Tuning a nanobody interface with a cupin protein

The target is an (S)-ureidoglycine aminohydrolase cupin domain-containing protein from Arenimonas.

Target sequence: MSSPHVISLPVAVAHEESPVAADRVLSGEPVQSTWLEYADEGSGFYVGRWRCTPGKWRIAYTEQEYCLVLSGTSVLTAEDGTALTVRAGDAFVIPAGFRGTWEVLETTTKRFVIHEPAGGG

Starting nanobody, numbered sequentially along the chain: ELQLVESGGGLVQAGGSLTVSCAASGFTFLLHTTGWSRQAPGKERELVAAIKPRGITDYADTVKGRFTISRDNAKNTLYLQMNSLKPEDTAMYYCAKGGGFFGGELDYWGQGTQVTVSG

Predicted structure:
Amino acid sequence: MSSPHVISLPVAVAHEESPVAADRVLSGEPVQSTWLEYADEGSGFYVGRWRCTPGKWRIAYTEQEYCLVLSGTSVLTAEDGTALTVRAGDAFVIPAGFRGTWEVLETTTKRFVIHEPAGGG
Amino acid sequence: ELQLVESGGGLVQAGGSLTVSCAASGFTFLLHTTGWSRQAPGKERELVAAIKPRGITDYADTVKGRFTISRDNAKNTLYLQMNSLKPEDTAMYYCAKGGGFFGGELDYWGQGTQVTVSG
């Protein structure tokens, strides 16, 4: 049996834009763009790029996400007020269960890797 | 642009069955939890069912055992099979998505499709 091949990134894919839902927005008019470059639904493993324009909104995570900021400036704030400011070159992990806010101060682009815990499926 | 377009609503007699569907576009469907909510006249909107991209489901107690949510990630389509319908299931049914990747709260929804259960 042959093994799978290594996949070089970036992969040319179409992106999709969506506004953040108005009832989650705290300020601005943030618009997200997502490039899904690799997906393995069986293992819950996803890789891509994401971009968002300035704004602030509530987030709640059920998945684990590694992020590498490629450009821009954002602030992630936990429910207890603990804040992390991230800029180009910064990497961070959003653990499953995180609740808080994401504020984009300058249009932010990141590379993400997501693991969504198994759901039996 | 983001669109959630419901269809398949209608009039059905108590005890009957109906499937409603939702065509989704303008977002990366594969990364988002989706679901159905409903709102009867004079009542608050309530969650009916949710389904994660990988098939984990959650149902309101009032519909467990009667309703089945499913999704087709290749067609960007969400379904709700409703069996053993009761007059109290009469409502506008809204397709919904979570605002974040895989996030649990469904907070973006379409215009809805009316389901009316008579008799």

All structures and effects described here are computed predictions, evaluated at the interface rather than measured.

The first mutant makes two substitutions in the nanobody's CDR3, G103→S and E105→Y. G103 only grazes target A60, T62 and E63, and E105 has no stable partner. Predicted binding is improved, and this becomes the reference. S103 stays marginal, but Y105 lies against target R24, R58, I59 and A60 and hydrogen-bonds to target R99. An aromatic ring suits these long arginine side chains and probably helps, though the two substitutions are not tested separately.

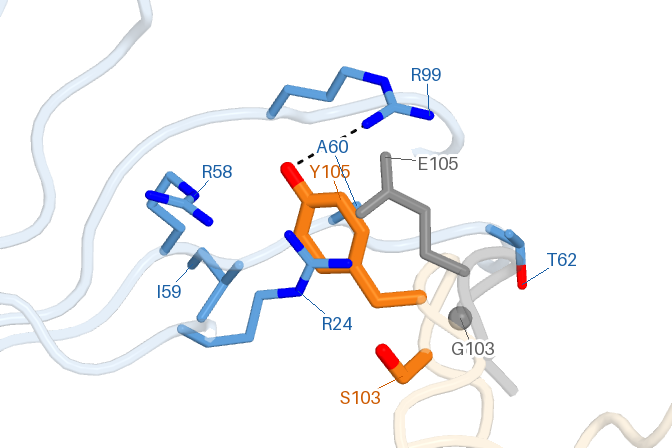
E105→Y and G103→S near target R24, R58, I59 and A60, with old side chains gray, new ones orange and target residues blue. Here and below, any dashes link polar atoms that lie close in one sampled model; the discussion ignores those that don't recur across predictions.

The next mutant combines H32→N in CDR1 with F101→E in CDR3. H32 hydrogen-bonds to target E16, while F101 touches target E16, T34 and F112. The modelled interaction gets stronger, and both substitutions join the reference. N32 keeps the hydrogen bond. E101 forms a salt bridge with target K110 and rests against F112 and I114. That charge pairing may outweigh repulsion from nearby target E65, although N32 could also contribute.

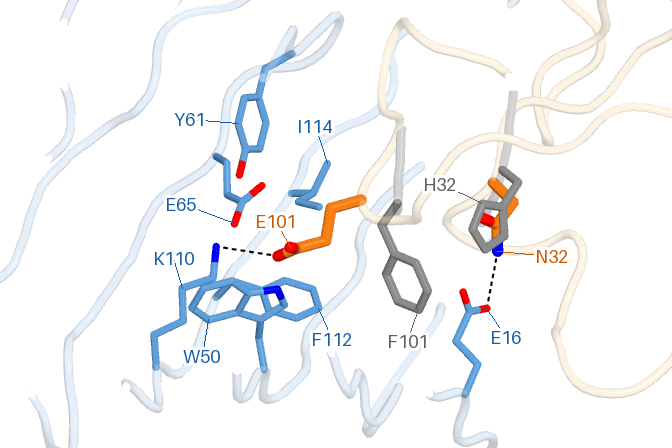
F101→E and H32→N with target E16, E65, K110, F112 and I114.

L31→I is then paired with R54→L in CDR2. L31 sits against target L36, Y46 and F112, and R54 hydrogen-bonds to the target backbone at E41, G42, S43 and E116. This mutant is predicted to bind far worse and is dropped. No reliable pose emerges. A leucine side chain cannot supply arginine's hydrogen bonds, a plausible cause, but isoleucine's different branching may matter too.

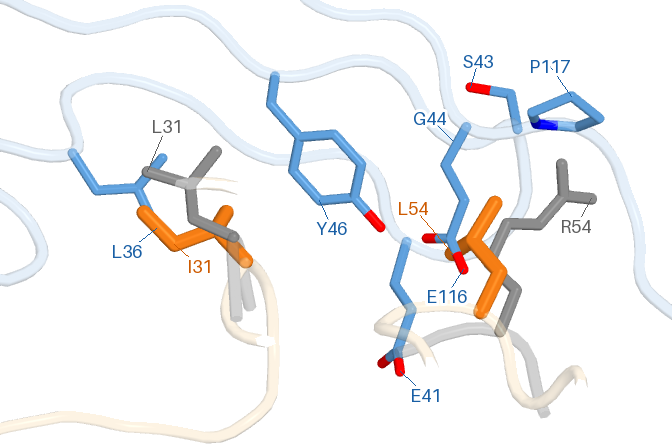
R54→L and L31→I, overlaid on the reference pose, with target L36, E41, Y46 and E116.

In CDR3, G100→D replaces a residue with no lasting contact, while Y108→N replaces one that touches target A21 and hydrogen-bonds to the backbone of P19 and A21. Predicted binding is reduced, so the reference stands. D100 gains a salt bridge to target R24 and hydrogen bonds to Q32 and W57, but N108 loses the tyrosine's hold, and several CDR1 contacts disappear. The new polar contacts apparently do not repay those losses.

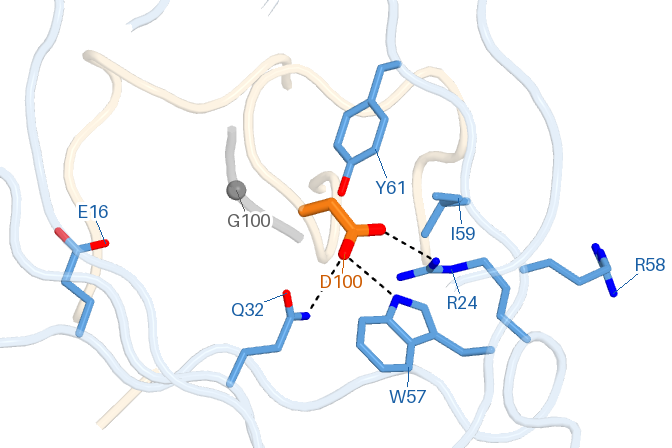
G100→D among target R24, Q32, W57 and Y61.

D107→I alters a CDR3 aspartate that touches target A21 and makes a salt bridge with R24. It is predicted to weaken binding greatly and is not kept. The complex cannot be modelled with confidence, which suggests that the negative charge facing target R24 helps locate the loop.

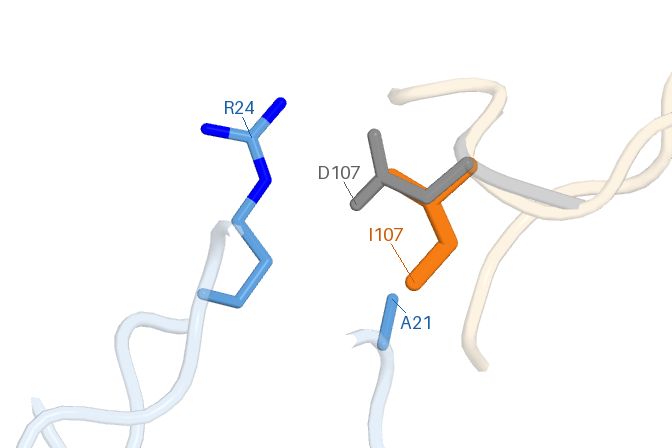
D107→I, overlaid on the reference pose, beside target A21 and R24.

Y105→E restores the original glutamate where tyrosine contacts target R24, R58, I59, A60 and R99. The modelled interaction gets much weaker, and no dependable pose is found, so Y105 stays. Even with three target arginines nearby, a broad ring seems more useful here than a complementary charge.

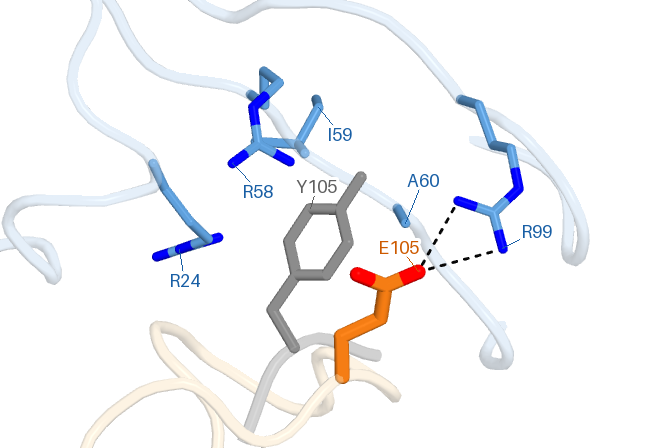
Y105→E with target R24, R58, I59, A60 and R99.

F102→A shortens a CDR3 side chain nestled against target Y46, E63, I114 and E116. Predicted binding is sharply reduced, and the reference is retained. A102 still makes a backbone hydrogen bond with target T62 and now touches Y61, but the ring's contacts are gone. A methyl group is probably too small to fill the space.

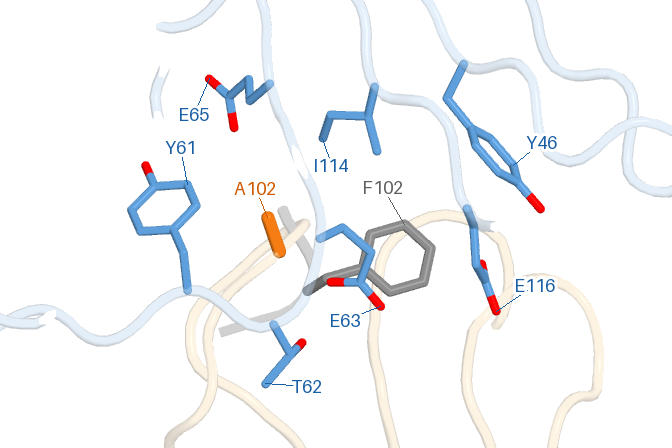
F102→A with target Y46, Y61, T62, I114 and E116.

F102→K puts a positive charge in place of the same ring, beside target E63 and E116. This mutant is predicted to bind far worse and is set aside. It has no trustworthy pose, but flexible, charged lysine is presumably a poor match for target Y46 and I114, despite the neighbouring acids.

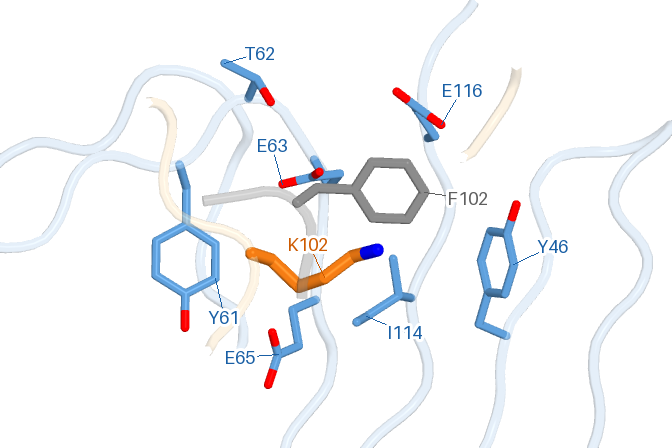
F102→K with target Y46, E63, I114 and E116.

I56→T changes a CDR2 residue resting on target A118 and G119. The mutant is predicted to bind better and becomes the reference. T56 only brushes the target's C-terminal tail. Elsewhere, nanobody T28 gains contacts with target E16 and L36, and nanobody N73 with target E41, while some other CDR1 contacts lapse. A smaller polar residue may suit this edge, but the contacts do not clearly explain the gain.

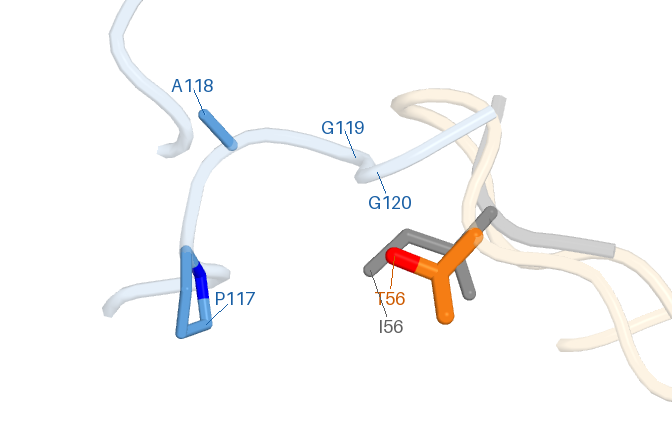
I56→T beside target P117, A118, G119 and G120.

R54→L with Y105→D changes both the arginine bonded to target backbone at E41 to S43 and E116 and the tyrosine lying along target R58 to A60. Predicted binding is greatly reduced, and neither is kept. No convincing pose remains, perhaps because two separate anchors are removed together.

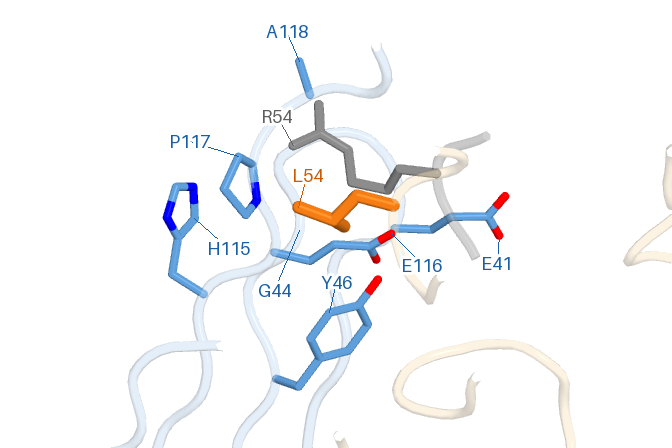
R54→L, overlaid on the reference pose, with target E41, G44 and E116.

Another mutant pairs R54→S with S103→Y. R54 holds its network of backbone hydrogen bonds, whereas S103 hardly reaches target A60. The modelled interaction becomes far weaker, leaving the reference in place. The pose is uncertain. Serine is probably too short to span the network, and the added tyrosine might crowd CDR3.

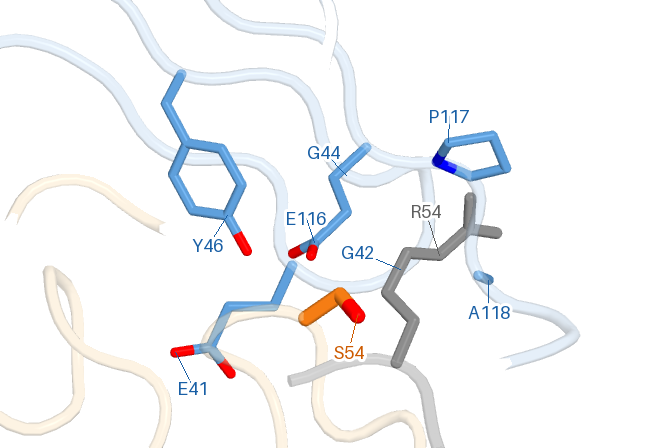
R54→S with target E41, G42, G44 and E116.

R54→S is also tried with Y105→W, exchanging that arginine and the ring that meets target R24, I59 and R99. The pair is predicted to weaken binding severely and is discarded. With no reliable pose and the arginine missing, tryptophan's own suitability cannot be judged.

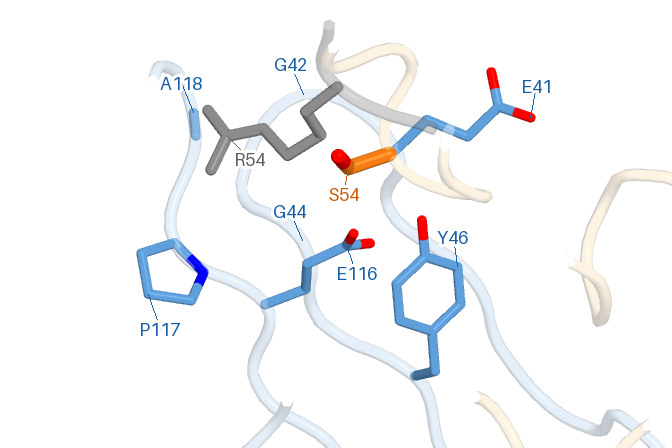
R54→S, from the mutant also carrying Y105→W, near target E41, G42 and E116.

P53→N and R54→N alter adjacent CDR2 residues. Both touch target E116, and R54 also reaches E41 to G44. This mutant is predicted to bind much worse and is not adopted. N53 hydrogen-bonds to target Y46 and E116, and N54 to E116 and P117, but the link to E41 through G44 is lost. Arginine's reach appears important, and losing proline may also loosen the loop.

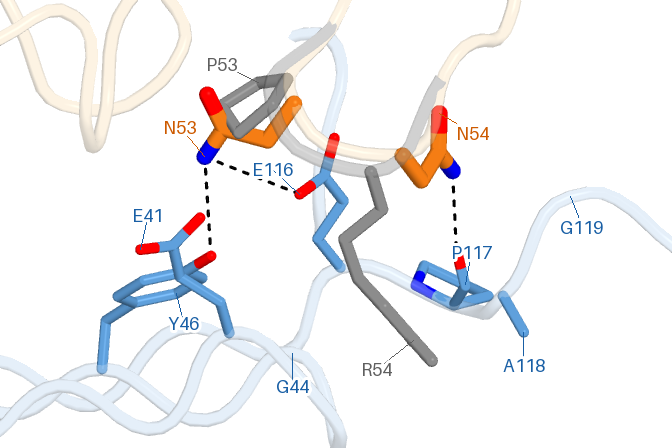
R54→N and P53→N with target E41, Y46, E116 and P117.

K52→R and E101→P change two salt-bridging residues: K52 pairs with target E63, and E101 with target K110 while touching W50, F112 and I114. Predicted binding is strongly reduced, so both substitutions are dropped. R52 switches to target E116, and P101 contacts target E16 and T34. Losing the original charge pairs, or constraining CDR3 with proline, could account for this.

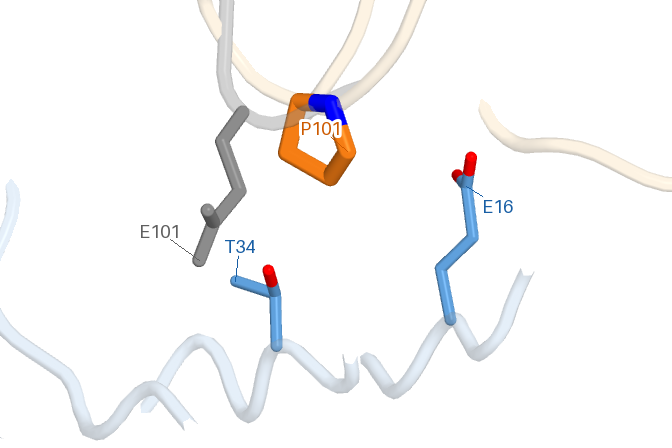
E101→P near target E16 and T34, with the reference nanobody overlaid on the mutant's pose.

R54→S is next combined with G55→L. Beside the extensively bonded arginine, G55 just skims target E116 and G119. The modelled interaction gets far weaker, and the reference holds. S54 hydrogen-bonds to target E116 and touches A118 but no longer reaches E41 to G44, while L55 finds no steady partner. This again points to side-chain length at position 54, though glycine's flexibility may also count.

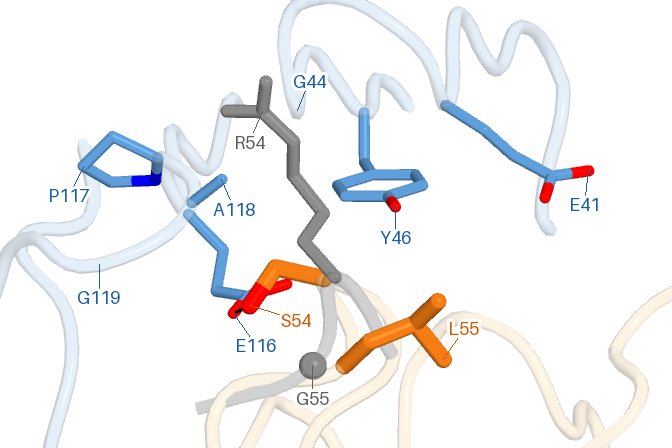
R54→S and G55→L with target E41, E116, A118 and G119.

L31→I and E101→P together replace the leucine against target L36, Y46 and F112 and the glutamate paired with target K110. The mutant is predicted to bind far worse and is not retained. I31 keeps only target L36, and P101 touches only target T34. Poorer hydrophobic fit and the missing salt bridge may both contribute.

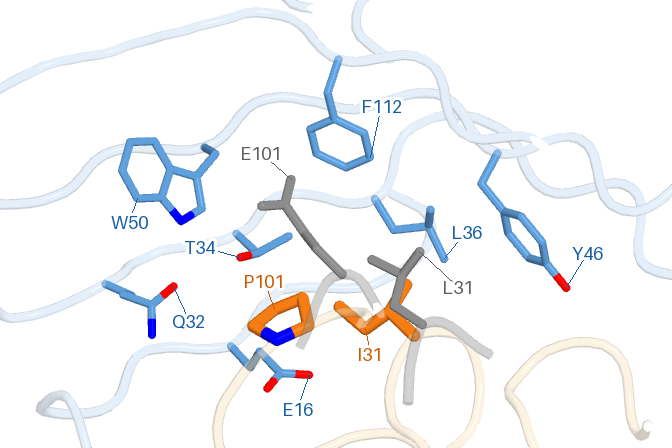
E101→P and L31→I with target T34, L36, Y46 and F112.

The best design overall carries H32→N, I56→T, F101→E, G103→S and E105→Y, and is predicted to bind far better than the starting nanobody, with a confidently modelled interface.

Final sequence: ELQLVESGGGLVQAGGSLTVSCAASGFTFLLNTTGWSRQAPGKERELVAAIKPRGTTDYADTVKGRFTISRDNAKNTLYLQMNSLKPEDTAMYYCAKGGGEFSGYLDYWGQGTQVTVSG

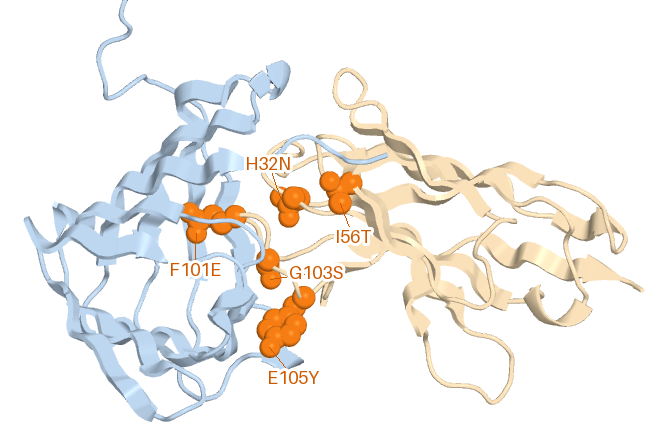
The final complex, with the target pale blue, the nanobody pale orange and side chains that differ from the start as orange spheres.

Against this target, the predictions favor a long hydrogen-bond donor, arginine, at nanobody position 54, linking the target backbone at E41 to S43 with that at E116. Every mutant lacking it fares much worse, although each carries a second substitution. Single substitutions support aromatic rings at 102, against target Y46 and I114, and at 105, along target R58 to A60, as well as an acid at 107 facing target R24. Paired substitutions suggest keeping nanobody L31 for hydrophobic packing, K52 and E101 for salt bridges to target E63 and K110, and Y108 for reaching the target backbone. At peripheral position 56, threonine is preferred to isoleucine. The predictions argue against shortening R54, placing proline at 101, making 107 hydrophobic, or trading the ring at 102 or 105 for a charge merely because opposite charges lie nearby.